# Fitting an antibody to a hemerythrin-like domain

How can a binder satisfy a surface where charged side chains, greasy helical patches and exposed loop backbone lie side by side? That is the problem posed by this site on a hemerythrin-like domain-containing protein from Rubricoccus marinus.

Target sequence: MRGGMGEDMDTIHALLADHQAIERRVVDRSDGVETWTESDDPEVAARIREHVRQMDARLEDGRPIRRWDPLFAEIFEHADAITMEIEDTERGVRVVETSNDPYVVRLIQQHAHRAVSEFVDRGMDRAHEPTPLPEGY

Starting antibody Fv: VH: EVQLVESGGGLVQPGGSLRLSCAASGYPALKEDVHWVRQAPGKGLEWVGMIDPVDGDTRFNPNFKDRFTISADTSKNTAYLQMNSLRAEDTAVYYCATILITLNSLIYWGQGTLVTVSS VL: DIQMTQSPSSLSASVGDRVTITCKSSQSLLSSHSKLNYLAWYQQKPGKAPKLLIYWASYLESGVPSRFSGSGSGTDFTLTISSLQPEDFATYYCQQNLDYPWTFGQGTKVEIK

Modelled complex:
């Protein structure tokens, strides 16, 4: 699947393909971000929940994705400073991402606004574009 | 911009060996899989193999029966194709190419290097 | 191994013509999980490296003109050029990227009539 890609990369590609079915809210916190990622399509909602847990596992295991993207590379360099709390909702998932390191908080917020929300808005067209590091970082 | 440059092609006798290089520059250099694809004169494209340069995992087209190996040196941003026991049917232009994982497709290509296997 | 068969092997066409090229795989390229088809299309001009046109069967690569489109699912795929332009005379390849070894179709040469 890459030829032999793992299931979690296949899930990412499916969400990018179905991006128009995804609704998202992002609320900044002083210590991170709170997000809701949801869909009226139950199959998409299930994939959202699966994806979030797959990404949490990658952070814990130090198994990066998008290694070429400057923001993703920097996030994975600081994975041990990120706490992710995941709660299922009826239509998807609520996630709180936090850090005690104010520089990592800026990475978390940049990721939520300039990567994930843009992936949801633009889908596959956004996927091959890099994400800049936060201003002043 | 990503740039890939192959080198090391040339004339070699049957049974001989040759090492091709694929030098990468730009963003993202050797952080994604590197593939080798060849094209015999007047013929189509044939996938040779690949390497994930981060963990060294390789895959090969079984048509080459262990005659070829692929390696990478990330400190030099260079991947290599080592070809042994060369035969006339190995005469081709050899391309290196990289993917972006979200496309899973060969988006960046070098211009190729010609290998001629002839007596 | 997944075999890829293109049709036709060559064609002659005039500027402005609609051109279709078909590609058939020996196995389904559709992921049951993602519902994506693991198929790409490339354009190659003489003396040049191939250029990616289409990925995931139907997604147009950045900078590729909108007259190119890809369609199909499972084992049967089509590349369409809606109004052929002078720069489109080239050889076109389909390629499966579902399983190793990755395999290409034999190519379709589009020539000026």
């Amino acid at each position: 699947m890459r030829g032999g890609m793992g299931e979690d990369m296949d899930t990412i590609h499916a969400l990018l393909a179905d991006h128009q079915a995804i609704e998202r809210r992002v609320v900044d916190r002083s210590d991170g971000v709170e997000t809701w990622t949801e869909s009226d399509d139950p199959e998409v909602a299930a994939r959202i929940r699966e994806h979030v847990r797959q990404m949490d596992a990658r952070l814990e295991d130090g198994r990066p994705i998008r290694r070429w993207d400057p923001l993703f590379a920097e996030i994975f360099e600081h994975a041990d400073a990120i706490t992710m709390e995941i709660e299922d909702t009826e239509r998807g998932v609520r996630v709180v991402e936090t850090s005690n390191d104010p520089y990592v908080v800026r990475l978390i917020q940049q990721h939520a606004h300039r990567a994930v929300s843009e992936f949801v808005d633009r889908g596959m067209d956004r996927a091959h574009e890099p994400t800049p590091l936060p201003e002043g970082y | 911009e990503v740039q890939l440059v192959e080198s090391g092609g040339g004339l070699v006798q049957p049974g001989g060996s040759l090492r091709l290089s694929c030098a990468a520059s730009g963003y993202p250099a050797l952080k994604e899989d590197v593939h080798w694809v060849r094209q015999a004169p007047g013929k189509g494209l044939e996938w040779v193999g690949m390497i994930d340069p981060v963990d060294g995992d390789t895959r090969f087209n079984p048509n080459f029966k262990d005659r070829f190996t692929i390696s990478a040196d990330t400190s030099k941003n260079t991947a290599y194709l080592q070809m042994n026991s060369l035969r006339a049917e190995d005469t081709a232009v050899y391309y290196c190419a990289t993917i972006l994982i979200t496309l899973n497709s060969l988006i960046y290509w070098g211009q190729g290097t010609l290998v001629t296997v002839s007596s | 191994d997944i075999q890829m068969t293109q049709s036709p092997s060559s064609l002659s066409a005039s500027v402005g013509d609609r051109v279709t090229i078909t590609c058939k795989s020996s196995q389904s390229l559709l992921s049951s999980h993602s519902k994506l088809n693991y198929l790409a299309w490339y354009q190659q001009k003489p003396g040049k490296a191939p250029k990616l046109l289409i990925y995931w069967a139907s997604y147009l690569e950045s900078g590729v003109p909108s007259r190119f489109s890809g369609s199909g699912s499972g084992t049967d795929f089509t590349l369409t050029i809606s109004s052929l332009q002078p720069e489109d005379f080239a050889t076109y390849y389909c390629q499966q990227n579902l399983d190793y070894p990755w395999t290409f179709g034999q190519g379709t040469k589009v020539e000026i009539k």

All structures and outcomes here are computed, and none is an experimental measurement. Numbering is sequential along each chain. Binder residues are marked VH or VL, and unmarked residues belong to the target. Each variant is built on and compared with the best design so far, and its edits carry forward only if it ranks better.

## Variant 1

Problem: What do VH Y27M, VL Y38H and VL L98G do together?

Solution: The ranking hardly moves. In CDR-H1, VH M27 still touches W68 and P70 and reaches P130, but lacks the tyrosine's backbone hydrogen bonds. VL positions 38 and 34 lose their bonds to D10, while VL L98 had little contact to lose. The contacts do not explain why these losses are tolerated.

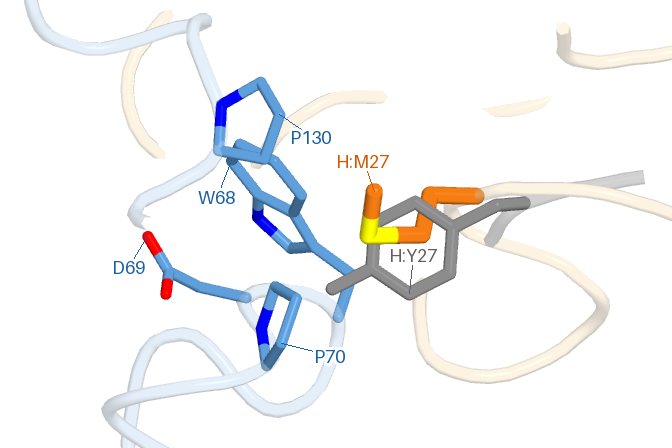
VH Y27M near W68, D69, P70 and P130, with the old side chain gray, the new one orange and target residues blue. Throughout, dashed lines are the polar contacts of just the one model drawn; the text follows the consensus of the predictions, so the two can differ.

## Variant 2

Problem: How does VL Y38F, in CDR-L1, fare alone?

Solution: It ranks worse. Phenylalanine lacks the hydroxyl that bonds to D10, but the pose is too uncertain to interpret. Histidine was tolerated alongside other edits, so some polarity here may matter more than that particular bond.

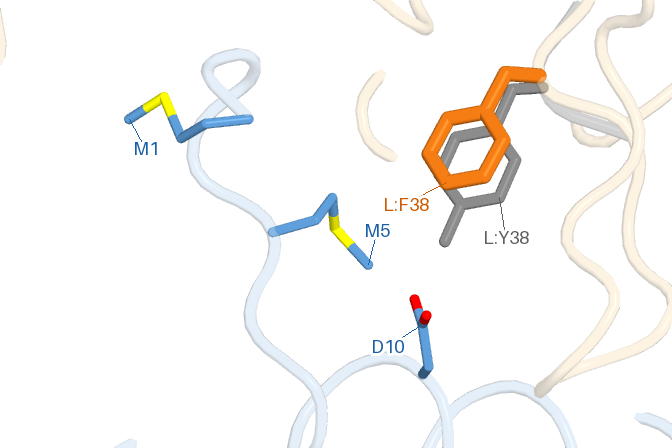
VL Y38F with M1, M5 and D10.

## Variant 3

Problem: What follows from VH T102F, in CDR-H3?

Solution: The modelled interface improves greatly, and the edit is kept. Threonine touched only A127. Phenylalanine also reaches I12, L16, I65, R66 and F119, and its backbone bonds to H13. The ring appears to fill a largely hydrophobic pocket that threonine left vacant.

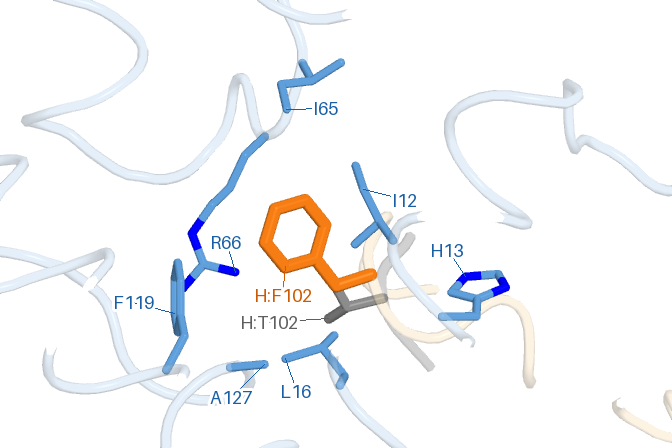
VH T102F among I12, H13, L16, I65, R66, F119 and A127.

## Variant 4

Problem: What is the effect of VL S34K, in CDR-L1?

Solution: The predicted effect is negative. Serine hydrogen-bonded to D10, and its backbone to D10 and R47. Lysine holds no lasting contact, and VL H33 also loses its bond to R47. Despite a charge complementary to D10, the long side chain probably fits this loop poorly.

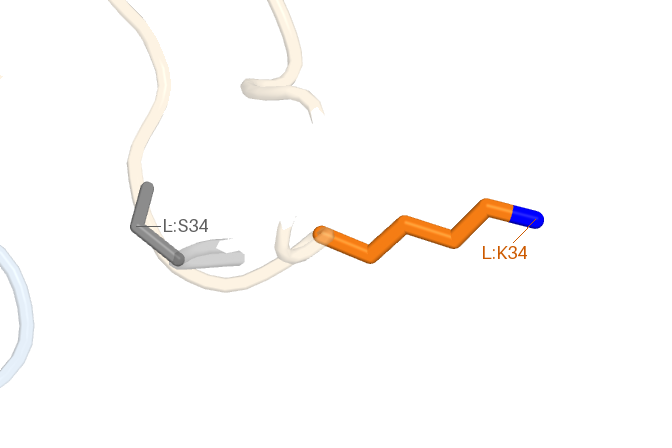
VL S34K, with the old binder laid onto the new pose and no target residue near enough to draw.

## Variant 5

Problem: How do VL Y38W and VL Y100Q fare together?

Solution: The calculation strongly disfavors them. VL Y38 lay against M5 and bonded to D10 and H13, whereas tryptophan merely touches H13. In CDR-L3, glutamine gives up the tyrosine's contacts with R2, G3 and G4. Either loss could be responsible.

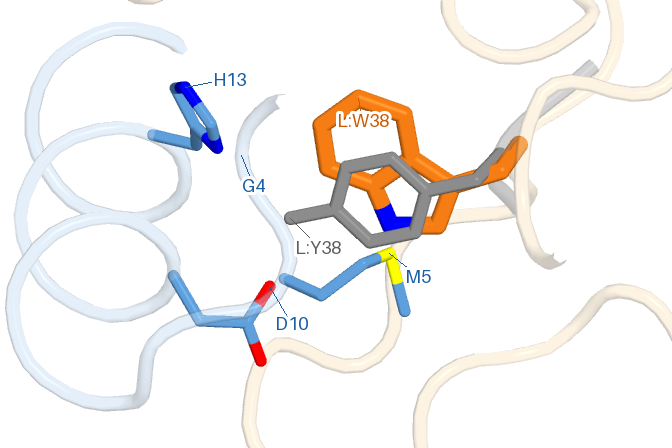
VL Y38W with G4, M5, D10 and H13.

## Variant 6

Problem: What does VL S31D do in CDR-L1?

Solution: It is expected to hurt. Serine hydrogen-bonded to D10, while aspartate sets a negative charge beside that carboxylate. The lost bond and the repulsion plausibly outweigh small gains elsewhere.

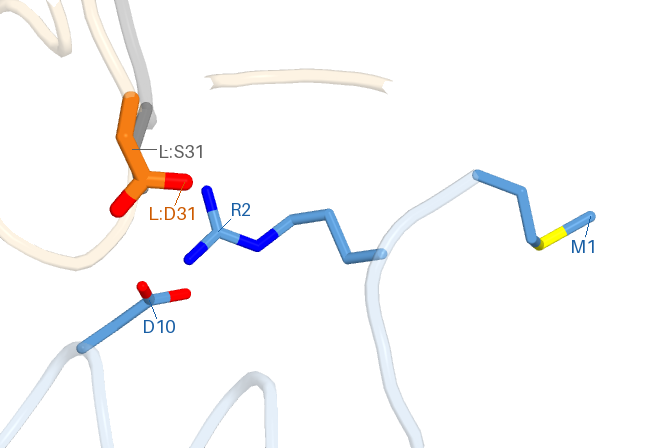
VL S31D with M1, R2 and D10.

## Variant 7

Problem: What comes of VH I107V with VL L36I?

Solution: The calculation is essentially indifferent. The shorter VH V107 no longer holds H128, while VL I36 keeps H13 and adds A14. These hydrophobic changes may be minor, or may cancel.

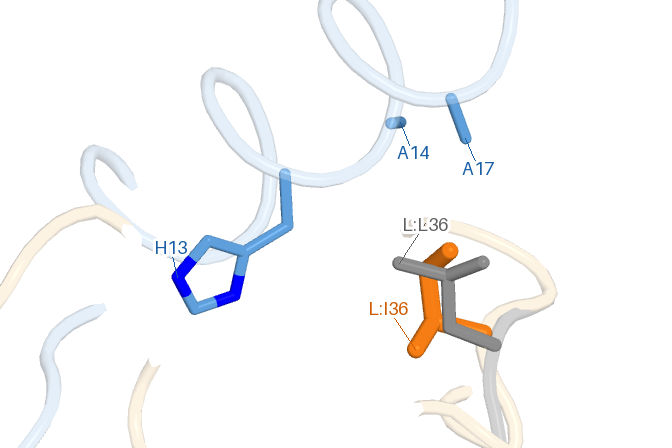
VL L36I beside H13, A14 and A17.

## Variant 8

Problem: How does CDR-L3 respond to VL L98F and VL Y100W?

Solution: The pair ranks better and carries forward. VL F98 rests against M1 and adds a backbone bond with R2 to the existing one with G3. VL W100 bonds to the R2 backbone and stays against G3. Broad rings may suit this glycine-rich terminus, with its accessible main chain, though the credit cannot be divided.

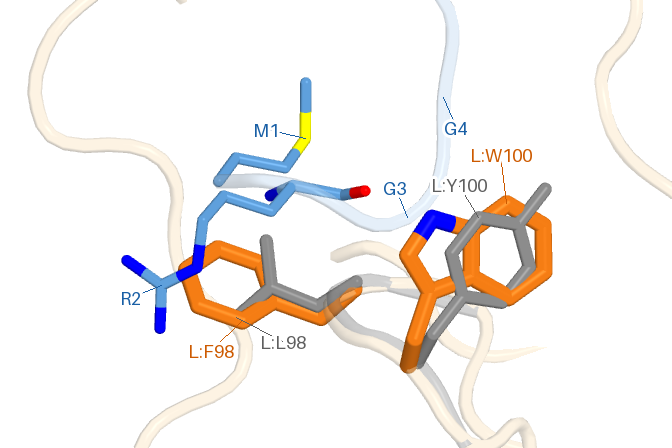
VL L98F and VL Y100W with M1, R2, G3 and G4.

## Variant 9

Problem: What happens with VL S31N?

Solution: The modelled interface deteriorates. Asparagine keeps the hydrogen bond to D10, but nearby VL S34 loses its bonds to D10 and R47. Since aspartate also ranked worse, size may matter here as well as charge.

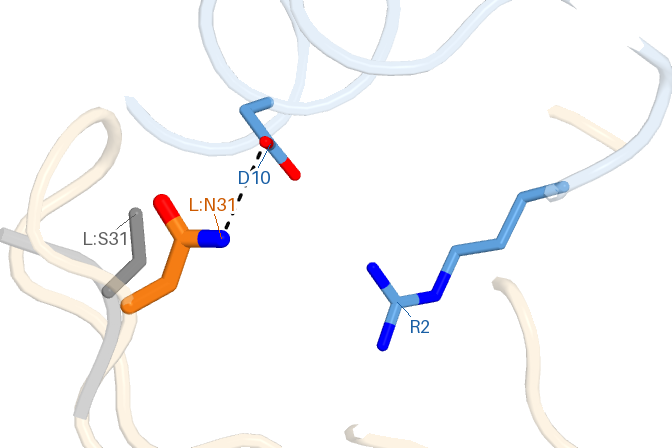
VL S31N with R2 and D10.

## Variant 10

Problem: How does VL F98M compare?

Solution: It is disfavored. Methionine retains the backbone bond with G3 but loses M1 and the bond with R2, and the VL S34 bonds disappear too. A flexible chain seems to support the target's terminus less well than the ring does.

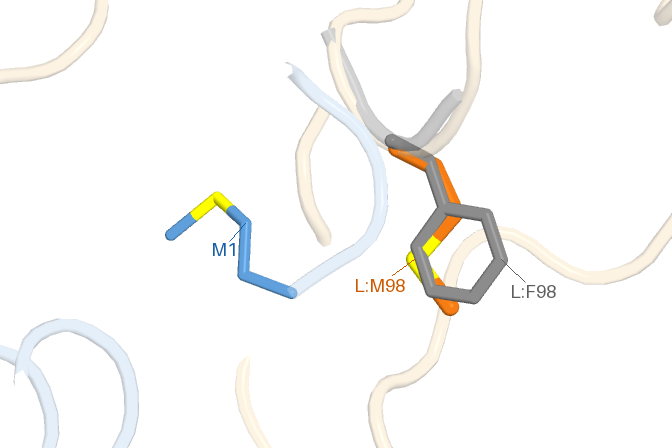
VL F98M beside M1.

## Variant 11

Problem: What do VH K31T and VH L100D do together?

Solution: The predicted effect is strongly negative. VH T31 keeps R67 but loses W68. In CDR-H3, VH D100 trades leucine's nonpolar contacts with W68 and H128 for a hydrogen bond to H128. Both edits uncover W68, a likely cost, and VL S34 also loses backbone bonds.

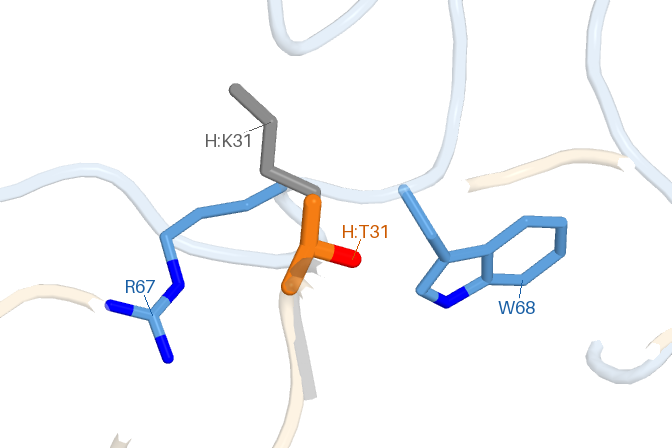
VH K31T with R67 and W68.

## Variant 12

Problem: What results from VL L36F with VL W56Q?

Solution: The variant ranks far worse. VL F36 extends from H13 to A14 and A17. In CDR-L2, however, tryptophan covered H13, A17 and M124, whereas glutamine only bonds to H13. Losing that broad surface may be costly, or the new ring may disturb CDR-L1, where VL S34 loses its bonds.

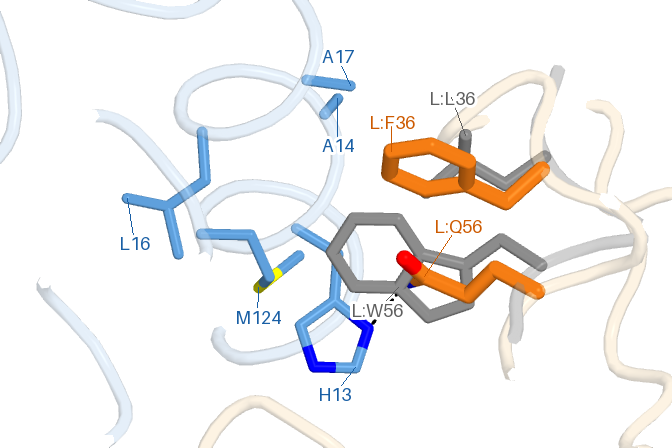
VL L36F and VL W56Q with H13, A14, L16, A17 and M124.

## Variant 13

Problem: How do VH L30Y, VH I101D and VH L103I fare together?

Solution: The calculation favors them, and all are kept. VH D101 preserves contact with M9 and R66 while adding hydrogen bonds, from its side chain to the R66 backbone and from its backbone to R66 and W68. VH I103 keeps M124 and H128, VH position 30 stays out of contact, and VH F102 gains F72. The new bonds are a plausible cause, but no edit is isolated.

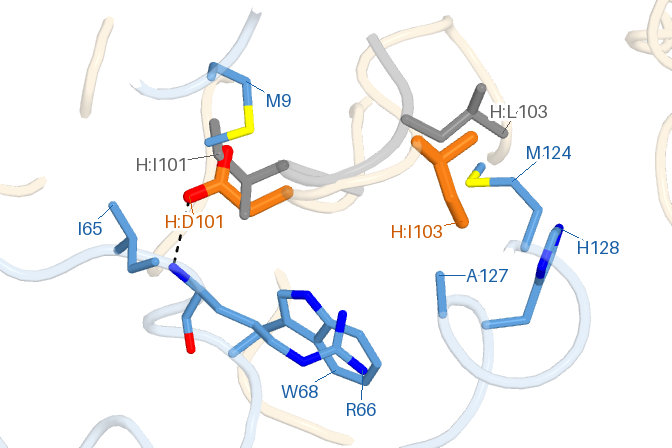
VH I101D and VH L103I with M9, I65, R66, W68, M124, A127 and H128.

## Variant 14

Problem: What does VH V54I do in CDR-H2?

Solution: The ranking is about unchanged. Both side chains lean against R67, and the extra carbon finds no new partner.

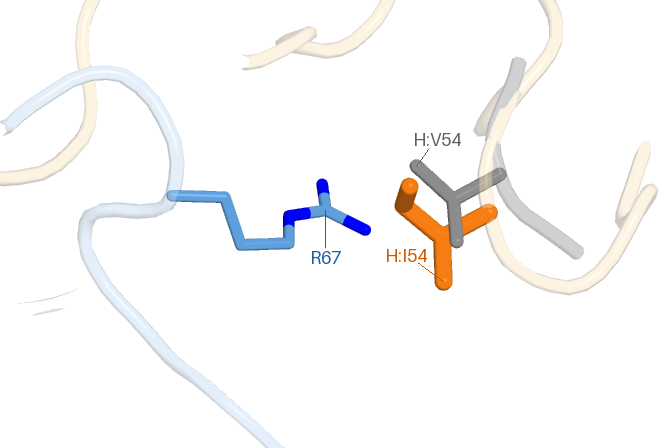
VH V54I beside R67.

## Variant 15

Problem: What is the effect of VH F102M?

Solution: The modelled interface deteriorates sharply. Methionine keeps I12, L16, R66 and A127 but loses M9, I65, F72 and F119. VH E32 and VH D101 also lose bonds to the loop spanning R66 to W68. Hydrophobicity alone seems insufficient, as the pocket apparently needs the ring's bulk and shape.

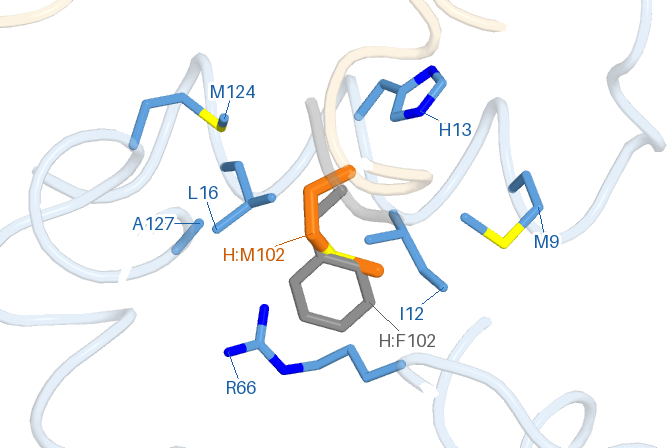
VH F102M with M9, I12, H13, L16, R66, M124 and A127.

## Variant 16

Problem: What follows from VH V54Q, VH N104L and VL K35N?

Solution: They are expected to hurt. VH L104 touches M5, M9 and H13 as asparagine did, but cannot form its hydrogen bond to H13. VH Q54 still meets R67, and VL position 35 remains peripheral. Disturbance of CDR-H3 is a possible cause, since VH D101 and VH F102 also lose contacts.

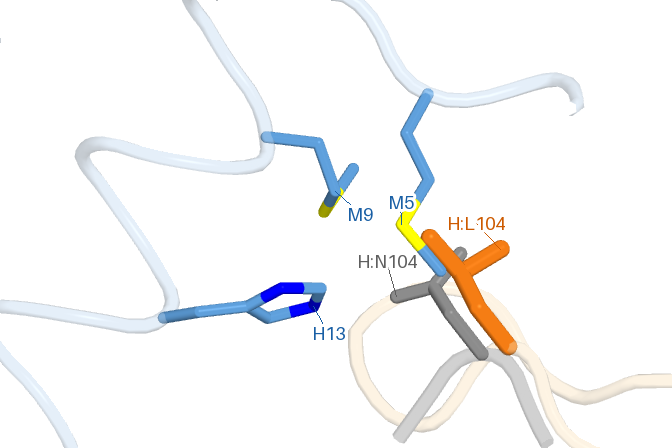
VH N104L with M5, M9 and H13.

## Variant 17

Problem: How do VH D33W, VH D101N and VL F98T fare together?

Solution: They rank worse. VH W33 gains M5. VH N101 keeps the side-chain bond to the R66 backbone, but its own backbone releases R66 and W68. VL T98 gains a backbone bond with G4 and loses M1, while VH N104 loses its bond to H13. The blame cannot be assigned to one edit.

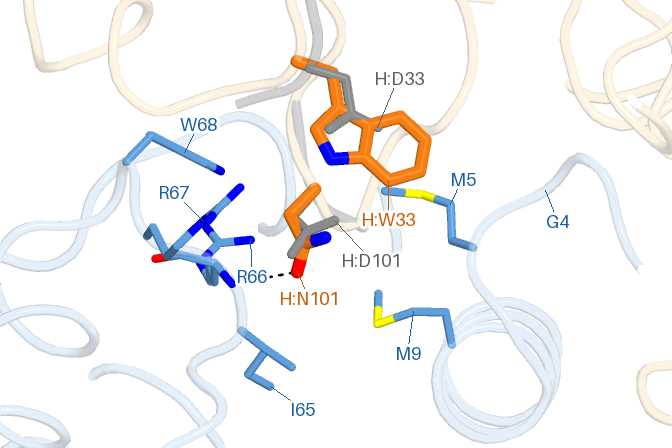
VH D33W and VH D101N with G4, M5, M9, I65, R66, R67 and W68.

## What this target wants

The best design overall is variant 13, which ranks far better than the start and has a confidently predicted interface. It carries VH L30Y, I101D, T102F and L103I, with VL L98F and Y100W.

Final design: VH: EVQLVESGGGLVQPGGSLRLSCAASGYPAYKEDVHWVRQAPGKGLEWVGMIDPVDGDTRFNPNFKDRFTISADTSKNTAYLQMNSLRAEDTAVYYCATILDFINSLIYWGQGTLVTVSS VL: DIQMTQSPSSLSASVGDRVTITCKSSQSLLSSHSKLNYLAWYQQKPGKAPKLLIYWASYLESGVPSRFSGSGSGTDFTLTISSLQPEDFATYYCQQNFDWPWTFGQGTKVEIK

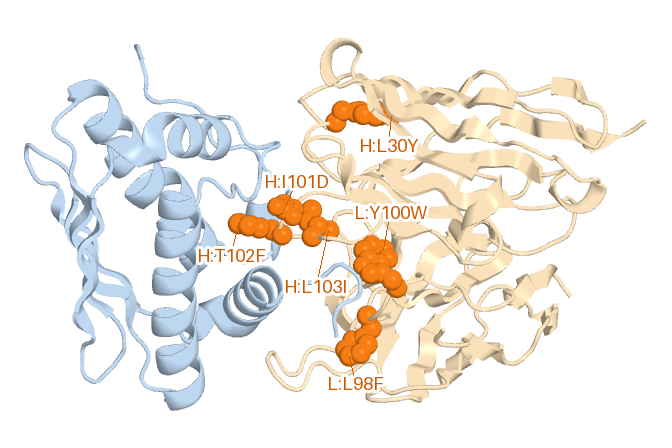
The whole final complex, with the target pale blue, the binder pale orange and side chains that differ from the start as orange spheres.

The predictions most clearly favor phenylalanine at VH 102, in the pocket lined by I12, L16, I65, F72 and F119. Around D10, they favor small serines at VL 31 and 34 and tyrosine at VL 38. Along the target's N-terminus, they favor phenylalanine at VL 98, paired with tryptophan at VL 100.

Evidence from combined edits is less direct. It supports aspartate at VH 101 for backbone bonding, asparagine at VH 104 beside H13, leucine at VH 100 against W68, and tryptophan at VL 56 over H13, A17 and M124. At VH 54, valine and isoleucine serve about equally.

The calculations disfavor negative charge beside D10, larger replacements for those serines, and flexible or polar substitutes for the rings at VH 102 and VL 98. An added hydrogen bond does not reliably make up for lost nonpolar contact.